User: The target is a bacterial DUF2442 domain-containing protein, and the binder is a 78-residue minibinder.

Target sequence: MESVIQVLPKDNYKLELWFDTGEHRLFDMSPYLNKGVFIKLKDRALFDQAYVGLGTVCWPGELDVAPETLYDRSTALG

Starting binder: NRAVDALKRLGYHPVWRIGATEEPSIVIIVPRRGRTHRVDIFLYPGERYPYVIIFEGRPYLLDTVDAAAAKARELLER

A model of the two together, with the target as the first chain:
Amino acid sequence: MESVIQVLPKDNYKLELWFDTGEHRLFDMSPYLNKGVFIKLKDRALFDQAYVGLGTVCWPGELDVAPETLYDRSTALG
Amino acid sequence: NRAVDALKRLGYHPVWRIGATEEPSIVIIVPRRGRTHRVDIFLYPGERYPYVIIFEGRPYLLDTVDAAAAKARELLER
């Protein structure tokens, strides 16, 4: 399981991710922003508060994405 | 929200997670010696069994948050 060590929120609800493997990847959060409590992340102020917790990306309000989903569904940058 | 608040009142530390199913679930993580376990609780408000756990390929259908929390704790203790 690849762990996230750094995250940077980007335009259009994308996240730049750095993994403990040395990989730099781009993840699109937009498919999930119509699903339940994740609708709140449409607010840019909240979305931009993304942070790394327990090897994955988290937001205030007890929201996260599984690290395997971040890795498996992201695309390589570079 | 109501389910997360109820679980917090019972002493759990739940998070909303997007994972492999790409649907939001509540994840309860209970540390164990030698490994980390988690149980996902999927919420279907308005259903006869609004709390659904999928664990090791098996479904458990629960009608209350207390039953779901108890089942989650039982499965994490295996």

What is the site like?

Expert: It is a strand edge carrying Glu62 and Asp64, beside a hydrophobic patch formed by Tyr32, Val37 and Phe38, with Lys35 and Arg73 nearby. The binder's first strand pairs with that edge through the backbones of Trp16 and Ile18, and the following loop reaches the basic residues. All structures and binding effects here are computed, not measured.

User: Trial 1 makes the binder replacements K8R, I28V, P31E and R58E. What happens?

Expert: The result is a better predicted binder and becomes the working design. Arg8, in the first helix, keeps the lysine's salt bridge to target Glu62. The other three are strand positions without lasting target contacts, and binder Trp16 loses its contact with target Leu63, so the interface does not explain the gain.

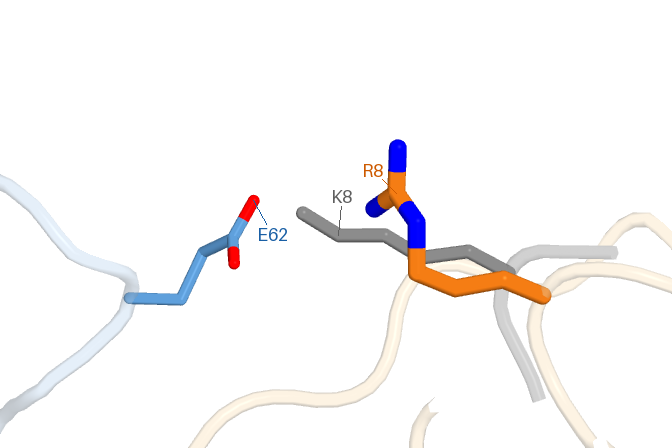
K8R beside target Glu62, with the old side chain gray, the new one orange and the target blue. Each close-up shows one of several predicted models, with close polar atoms joined by dashes; some don't hold up in repeat predictions, and the text doesn't count them.

User: Trial 2 tries R8I and E22W.

Expert: Predicted binding is greatly reduced, and no reliable complex emerges. Binder Arg8 pairs with target Glu62, while loop residue Glu22 pairs with target Arg73 and hydrogen-bonds to Tyr32. Hydrophobic replacements cannot form those salt bridges, though either could be responsible.

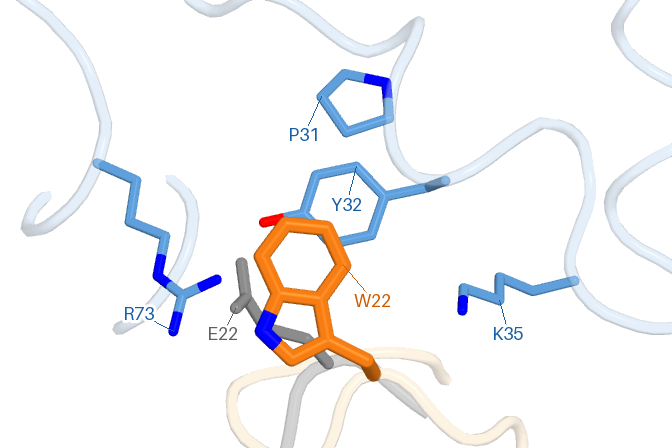
E22W near target Tyr32, Lys35 and Arg73.

User: What about R38Q in trial 3?

Expert: It is predicted to improve binding and is kept. Neither residue at this third-strand position steadily touches the target, so the effect is presumably indirect. Binder Trp16 regains target Leu63, Ile18 meets target Lys35, and the Ala20 backbone bonds to target Arg73, while some other polar loop contacts disappear.

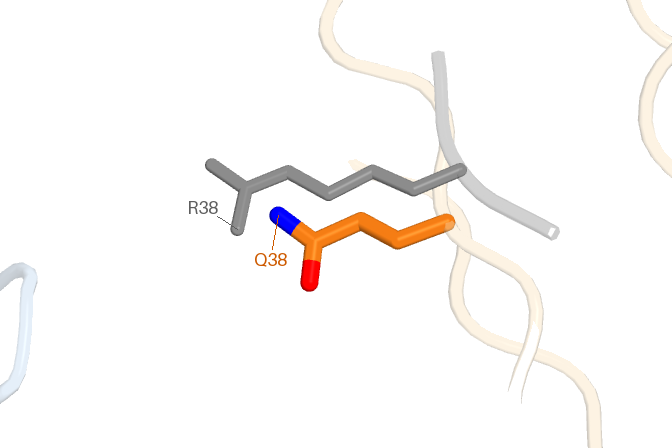
R38Q, with no target residue close enough to draw.

User: Trial 4 combines V15M, G19K, E22L and P24E.

Expert: This is a poorer predicted binder. Met15 reaches beyond target Glu62 to Cys58, Leu63 and Asp64, while Lys19, like the glycine, only grazes the target. Leu22 still rests against target Tyr32 but gives up salt bridges to Lys35 and Arg73. Glu24 trades the proline's contact with target Lys35 for a hydrogen bond to the Gly36 backbone. The lost charge pairs may outweigh the added packing.

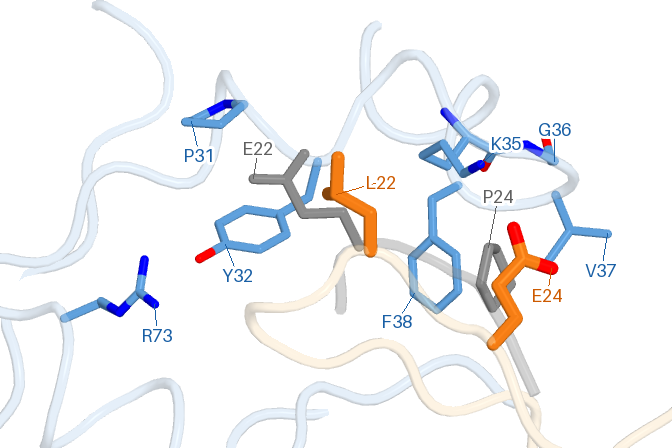
E22L and P24E among target Tyr32, Lys35, Gly36, Phe38 and Arg73.

User: And V30A in trial 5?

Expert: Predicted binding is essentially unchanged, and Val30 stays. Neither side chain at this second-strand position holds a target contact, which may be why the trimming is tolerated.

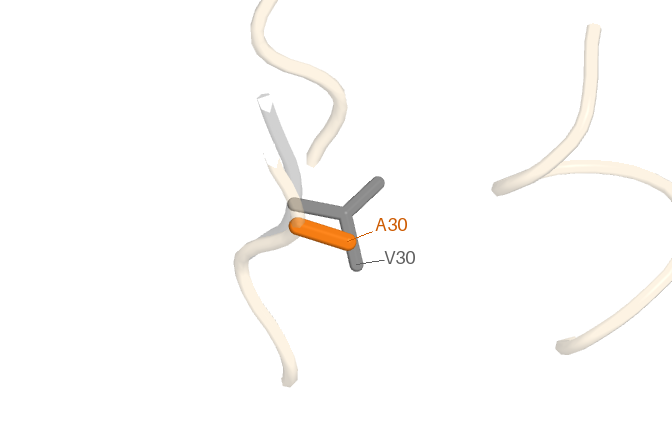
V30A, with no target residue close enough to draw.

User: Trial 6 is R17N.

Expert: It is predicted to impair binding severely. Binder Arg17, on the pairing strand, lies against target Asp64 and Ala66 and forms a salt bridge with the aspartate. The variant cannot be placed with confidence, plausibly because asparagine has neither the reach nor the charge.

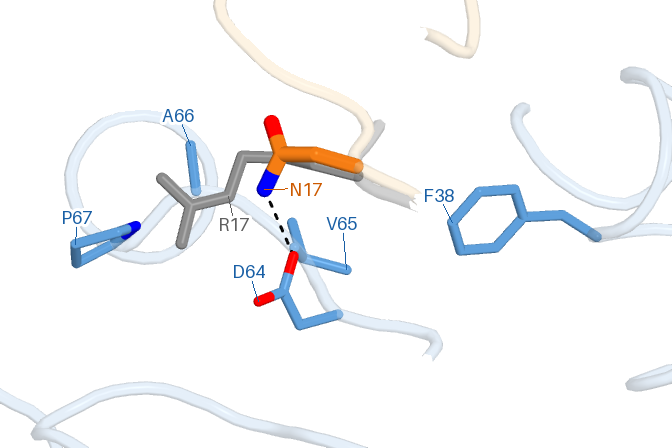
R17N near target Asp64, Val65 and Ala66.

User: What does G19E do in trial 7?

Expert: It is far inferior by the score. Binder Gly19 skims target Tyr32, Ala66 and Thr69. Glutamate settles against Ala66, but binder Ala20 loses its bond to target Arg73, and Glu22 its packing with target Tyr32. The added side chain probably displaces the loop.

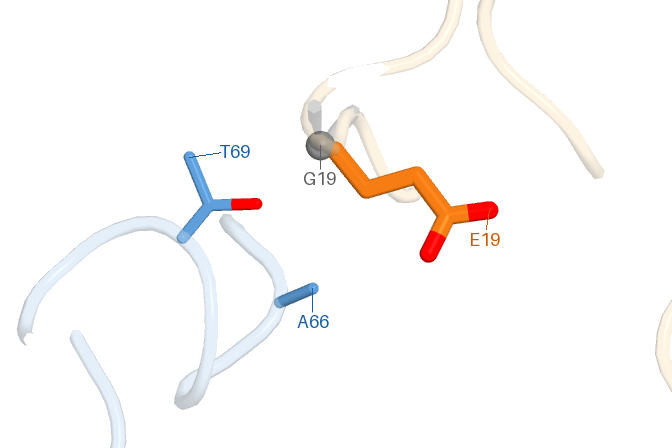
G19E beside target Ala66 and Thr69.

User: Trial 8 pairs P14R with E22D.

Expert: Predicted binding falls sharply, leaving no dependable arrangement. Binder Pro14 only brushes target Glu62, whereas Glu22 bridges to target Lys35 and Arg73. Arginine could loosen the loop before the pairing strand, and aspartate shortens the acid's reach, but their effects are not separated here.

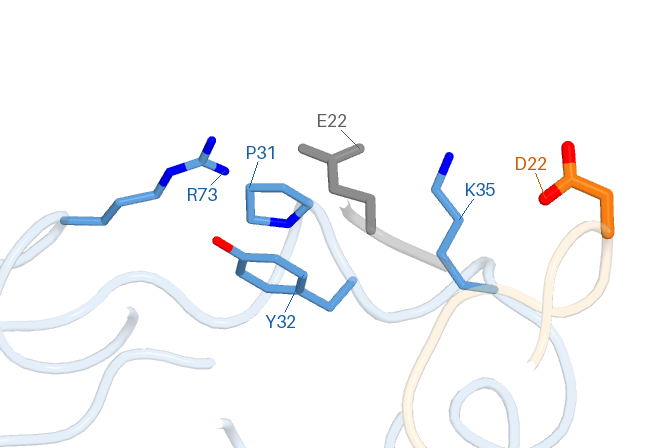
E22D, laid onto the earlier design's pose, near target Tyr32, Lys35 and Arg73.

User: Trial 9 makes G19V and A20E.

Expert: The variant is a much poorer predicted binder, with no trustworthy placement. In the working design, Gly19 sits close to the target, and the Ala20 backbone hydrogen-bonds to target Thr69 and Arg73. Larger residues may prevent that close approach.

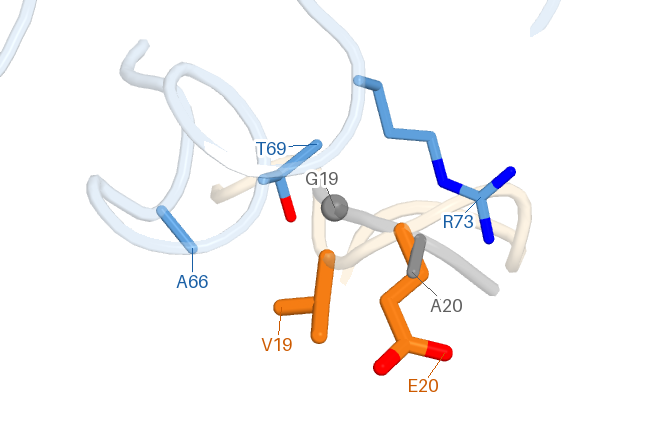
G19V and A20E near target Ala66, Thr69 and Arg73.

User: How do N1D and S25A fare in trial 10?

Expert: Predicted binding is improved, and both join the working design. Neither position, at the amino terminus or in the second strand, steadily contacts the target. However, the binder's Gly19 backbone now bonds to target Thr69, and Glu22 bonds to target Tyr32 and rests against Arg73, while some contacts with target Leu63 and Lys35 go. A better-seated loop is a possible explanation.

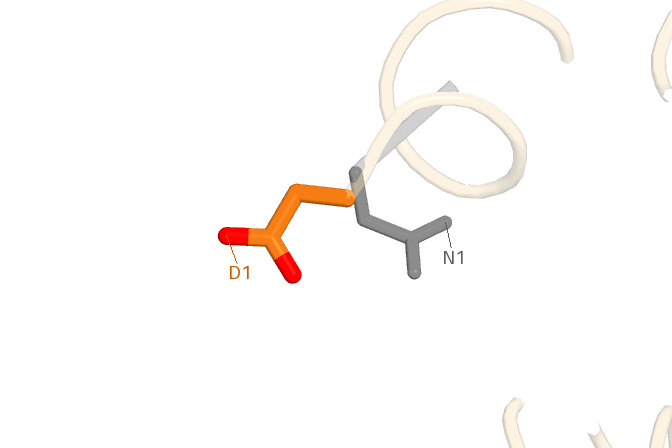
N1D, with no target residue close enough to draw.

User: Trial 11 brings E22D, A25S, R33N and R78Q.

Expert: The set is inferior by the score. Asp22 keeps the salt bridge to target Arg73 and gains a backbone hydrogen bond with Lys35, but loses the glutamate's hold on Tyr32. The other positions make no lasting target contact, although undoing Ala25 could also matter.

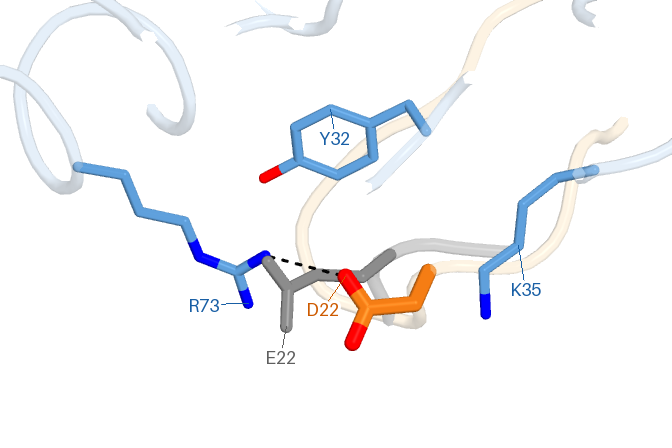
E22D with target Tyr32, Lys35 and Arg73.

User: Trial 12 tries R17K and E23S.

Expert: Together they are predicted to impair binding greatly, and no convincing complex forms. Lysine keeps the charge of Arg17 but lacks its forked guanidinium group for engaging target Asp64. Serine cannot reproduce the salt bridge from binder Glu23 to target Lys35. Either loss could contribute.

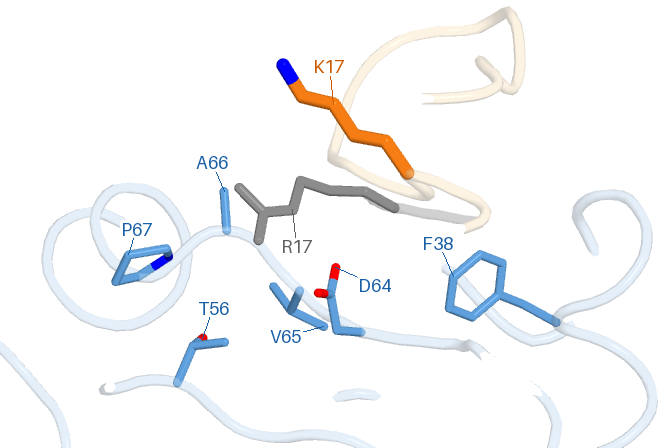
R17K, laid onto the earlier design's pose, near target Thr56, Asp64 and Ala66.

User: What about R17Q with I18V in trial 13?

Expert: Predicted binding is much reduced. Gln17 offers target Asp64 a hydrogen bond in place of a salt bridge. Val18 preserves the strand pairing and contacts with target Tyr32 and Phe38, adding Val65, but binder Glu22 loses Tyr32 and Ala20 loses target Thr69. The missing charge would fit the R17N result, though valine may share the blame.

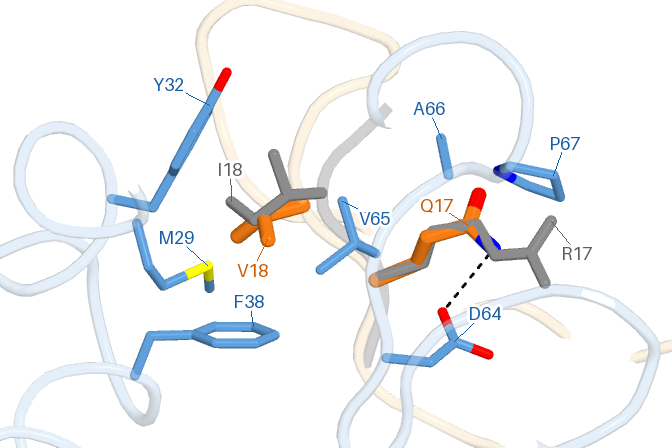
R17Q and I18V among target Tyr32, Phe38, Asp64, Val65 and Ala66.

User: Trial 14 is P14I.

Expert: It yields a far poorer predicted binder. Both residues merely graze target Glu62 and no contact is lost, so the contacts do not explain it. Proline's rigid ring may help set up the pairing strand, which would also fit the P14R variant.

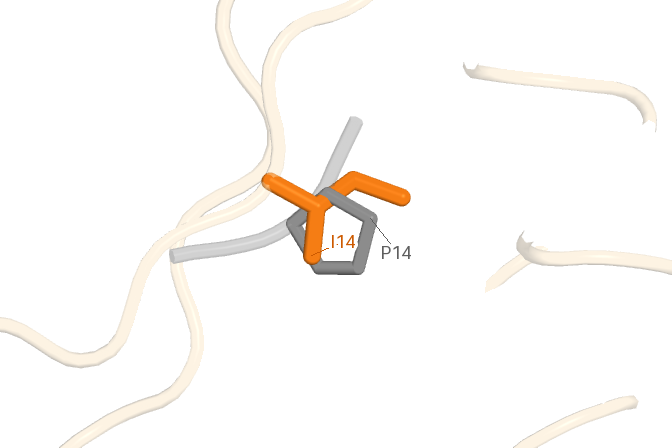
P14I, with no target residue close enough to draw.

User: And I18L in trial 15?

Expert: This replacement is far inferior by the score. Leucine retains the backbone bonds and the packing with target Tyr32 and Phe38, and adds Val65, but binder Trp16 loses Phe38. Moving the side chain's branch point may upset how the two binder residues share the patch.

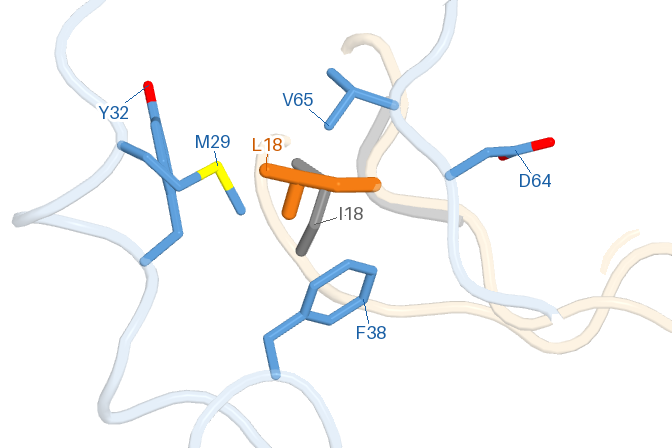
I18L among target Tyr32, Phe38, Asp64 and Val65.

User: Trial 16 combines I18F, E22D, E23Q and P24A.

Expert: Predicted binding drops steeply, and the binder's position is uncertain. Phenylalanine may crowd the space Ile18 fills by target Tyr32 and Phe38. The loop also shortens the acid facing target Arg73, neutralizes the one facing Lys35, and loses the proline lying against Lys35 and Phe38. No single cause is isolated.

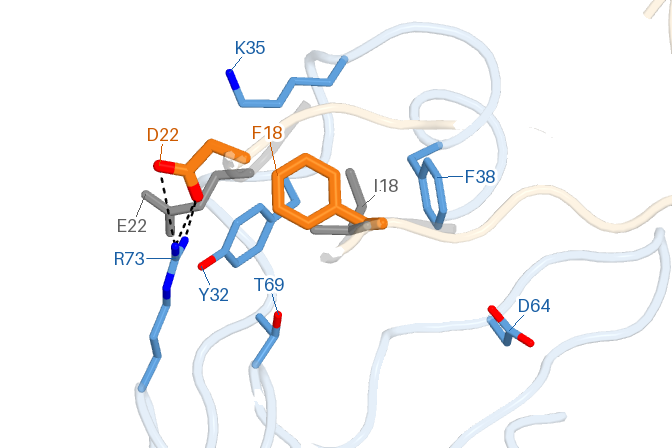
I18F and E22D near target Tyr32, Lys35, Phe38 and Arg73.

User: Trial 17 makes R8K.

Expert: The two versions are about level by the score, so Arg8 stays. By now the arginine hardly reaches target Glu62, whereas lysine forms a salt bridge with it, suggesting that this pair adds little.

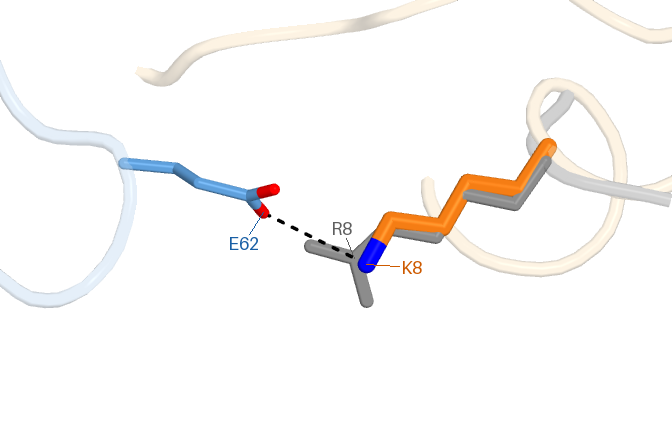
R8K beside target Glu62.

User: Trial 18 pairs V15T with E22D.

Expert: They are predicted to impair binding. Thr15 lies against target Glu62 as valine does. Asp22 keeps target Tyr32 and the Arg73 salt bridge but no longer packs against that arginine, and binder Ala20 loses its bond to target Thr69. The shorter acid may shift the loop, although the more polar threonine could contribute.

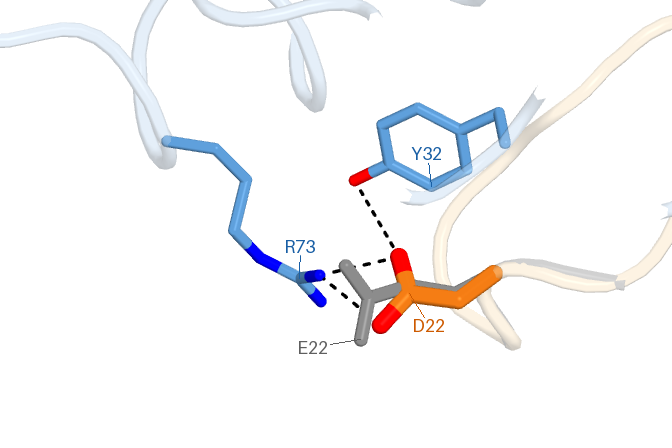
E22D with target Tyr32 and Arg73.

User: Which design is best overall?

Expert: The one from trial 10, a far better predicted binder than the start, with a confidently modelled interface. It carries N1D, K8R, S25A, I28V, P31E, R38Q and R58E.

Final binder: DRAVDALRRLGYHPVWRIGATEEPAIVVIVERRGRTHQVDIFLYPGERYPYVIIFEGEPYLLDTVDAAAAKARELLER

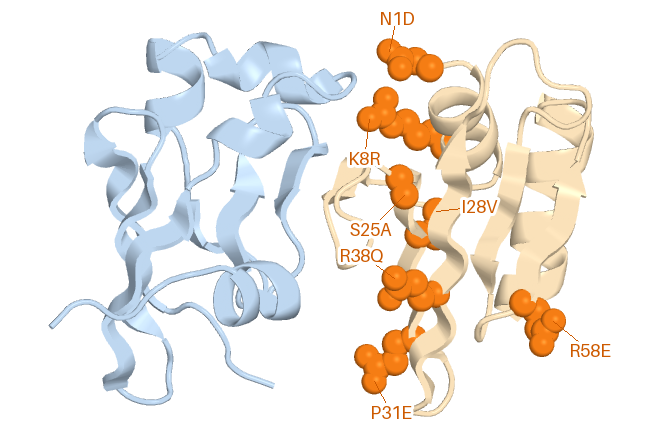
The final complex, with the target pale blue, the binder pale orange and side chains that differ from the start as orange spheres.

User: What does this target want from a binder?

Expert: The predictions favor a strand that pairs with the backbone of target Glu62, Asp64 and Ala66. On it, the binder's aromatic Trp16 and beta-branched Ile18 cover the hydrophobic patch, the long, positive Arg17 meets target Asp64, and Val15 rests against target Glu62. Proline is preferred just before it, at position 14.

In the following binder loop, they favor small Gly19 and Ala20, whose backbones approach target Thr69, and a glutamate at 22 spanning target Tyr32 and Arg73. Binder Glu23 pairs with target Lys35, and Pro24 covers Lys35 and Phe38, although the evidence for positions 15, 20 and 22 to 24 comes only from combined replacements.

They disfavor replacing Arg17, reshaping Ile18, enlarging Gly19, and shortening or neutralizing the loop's acids. The predicted gains all come with this strand and loop sequence left intact, from replacements mostly away from the interface.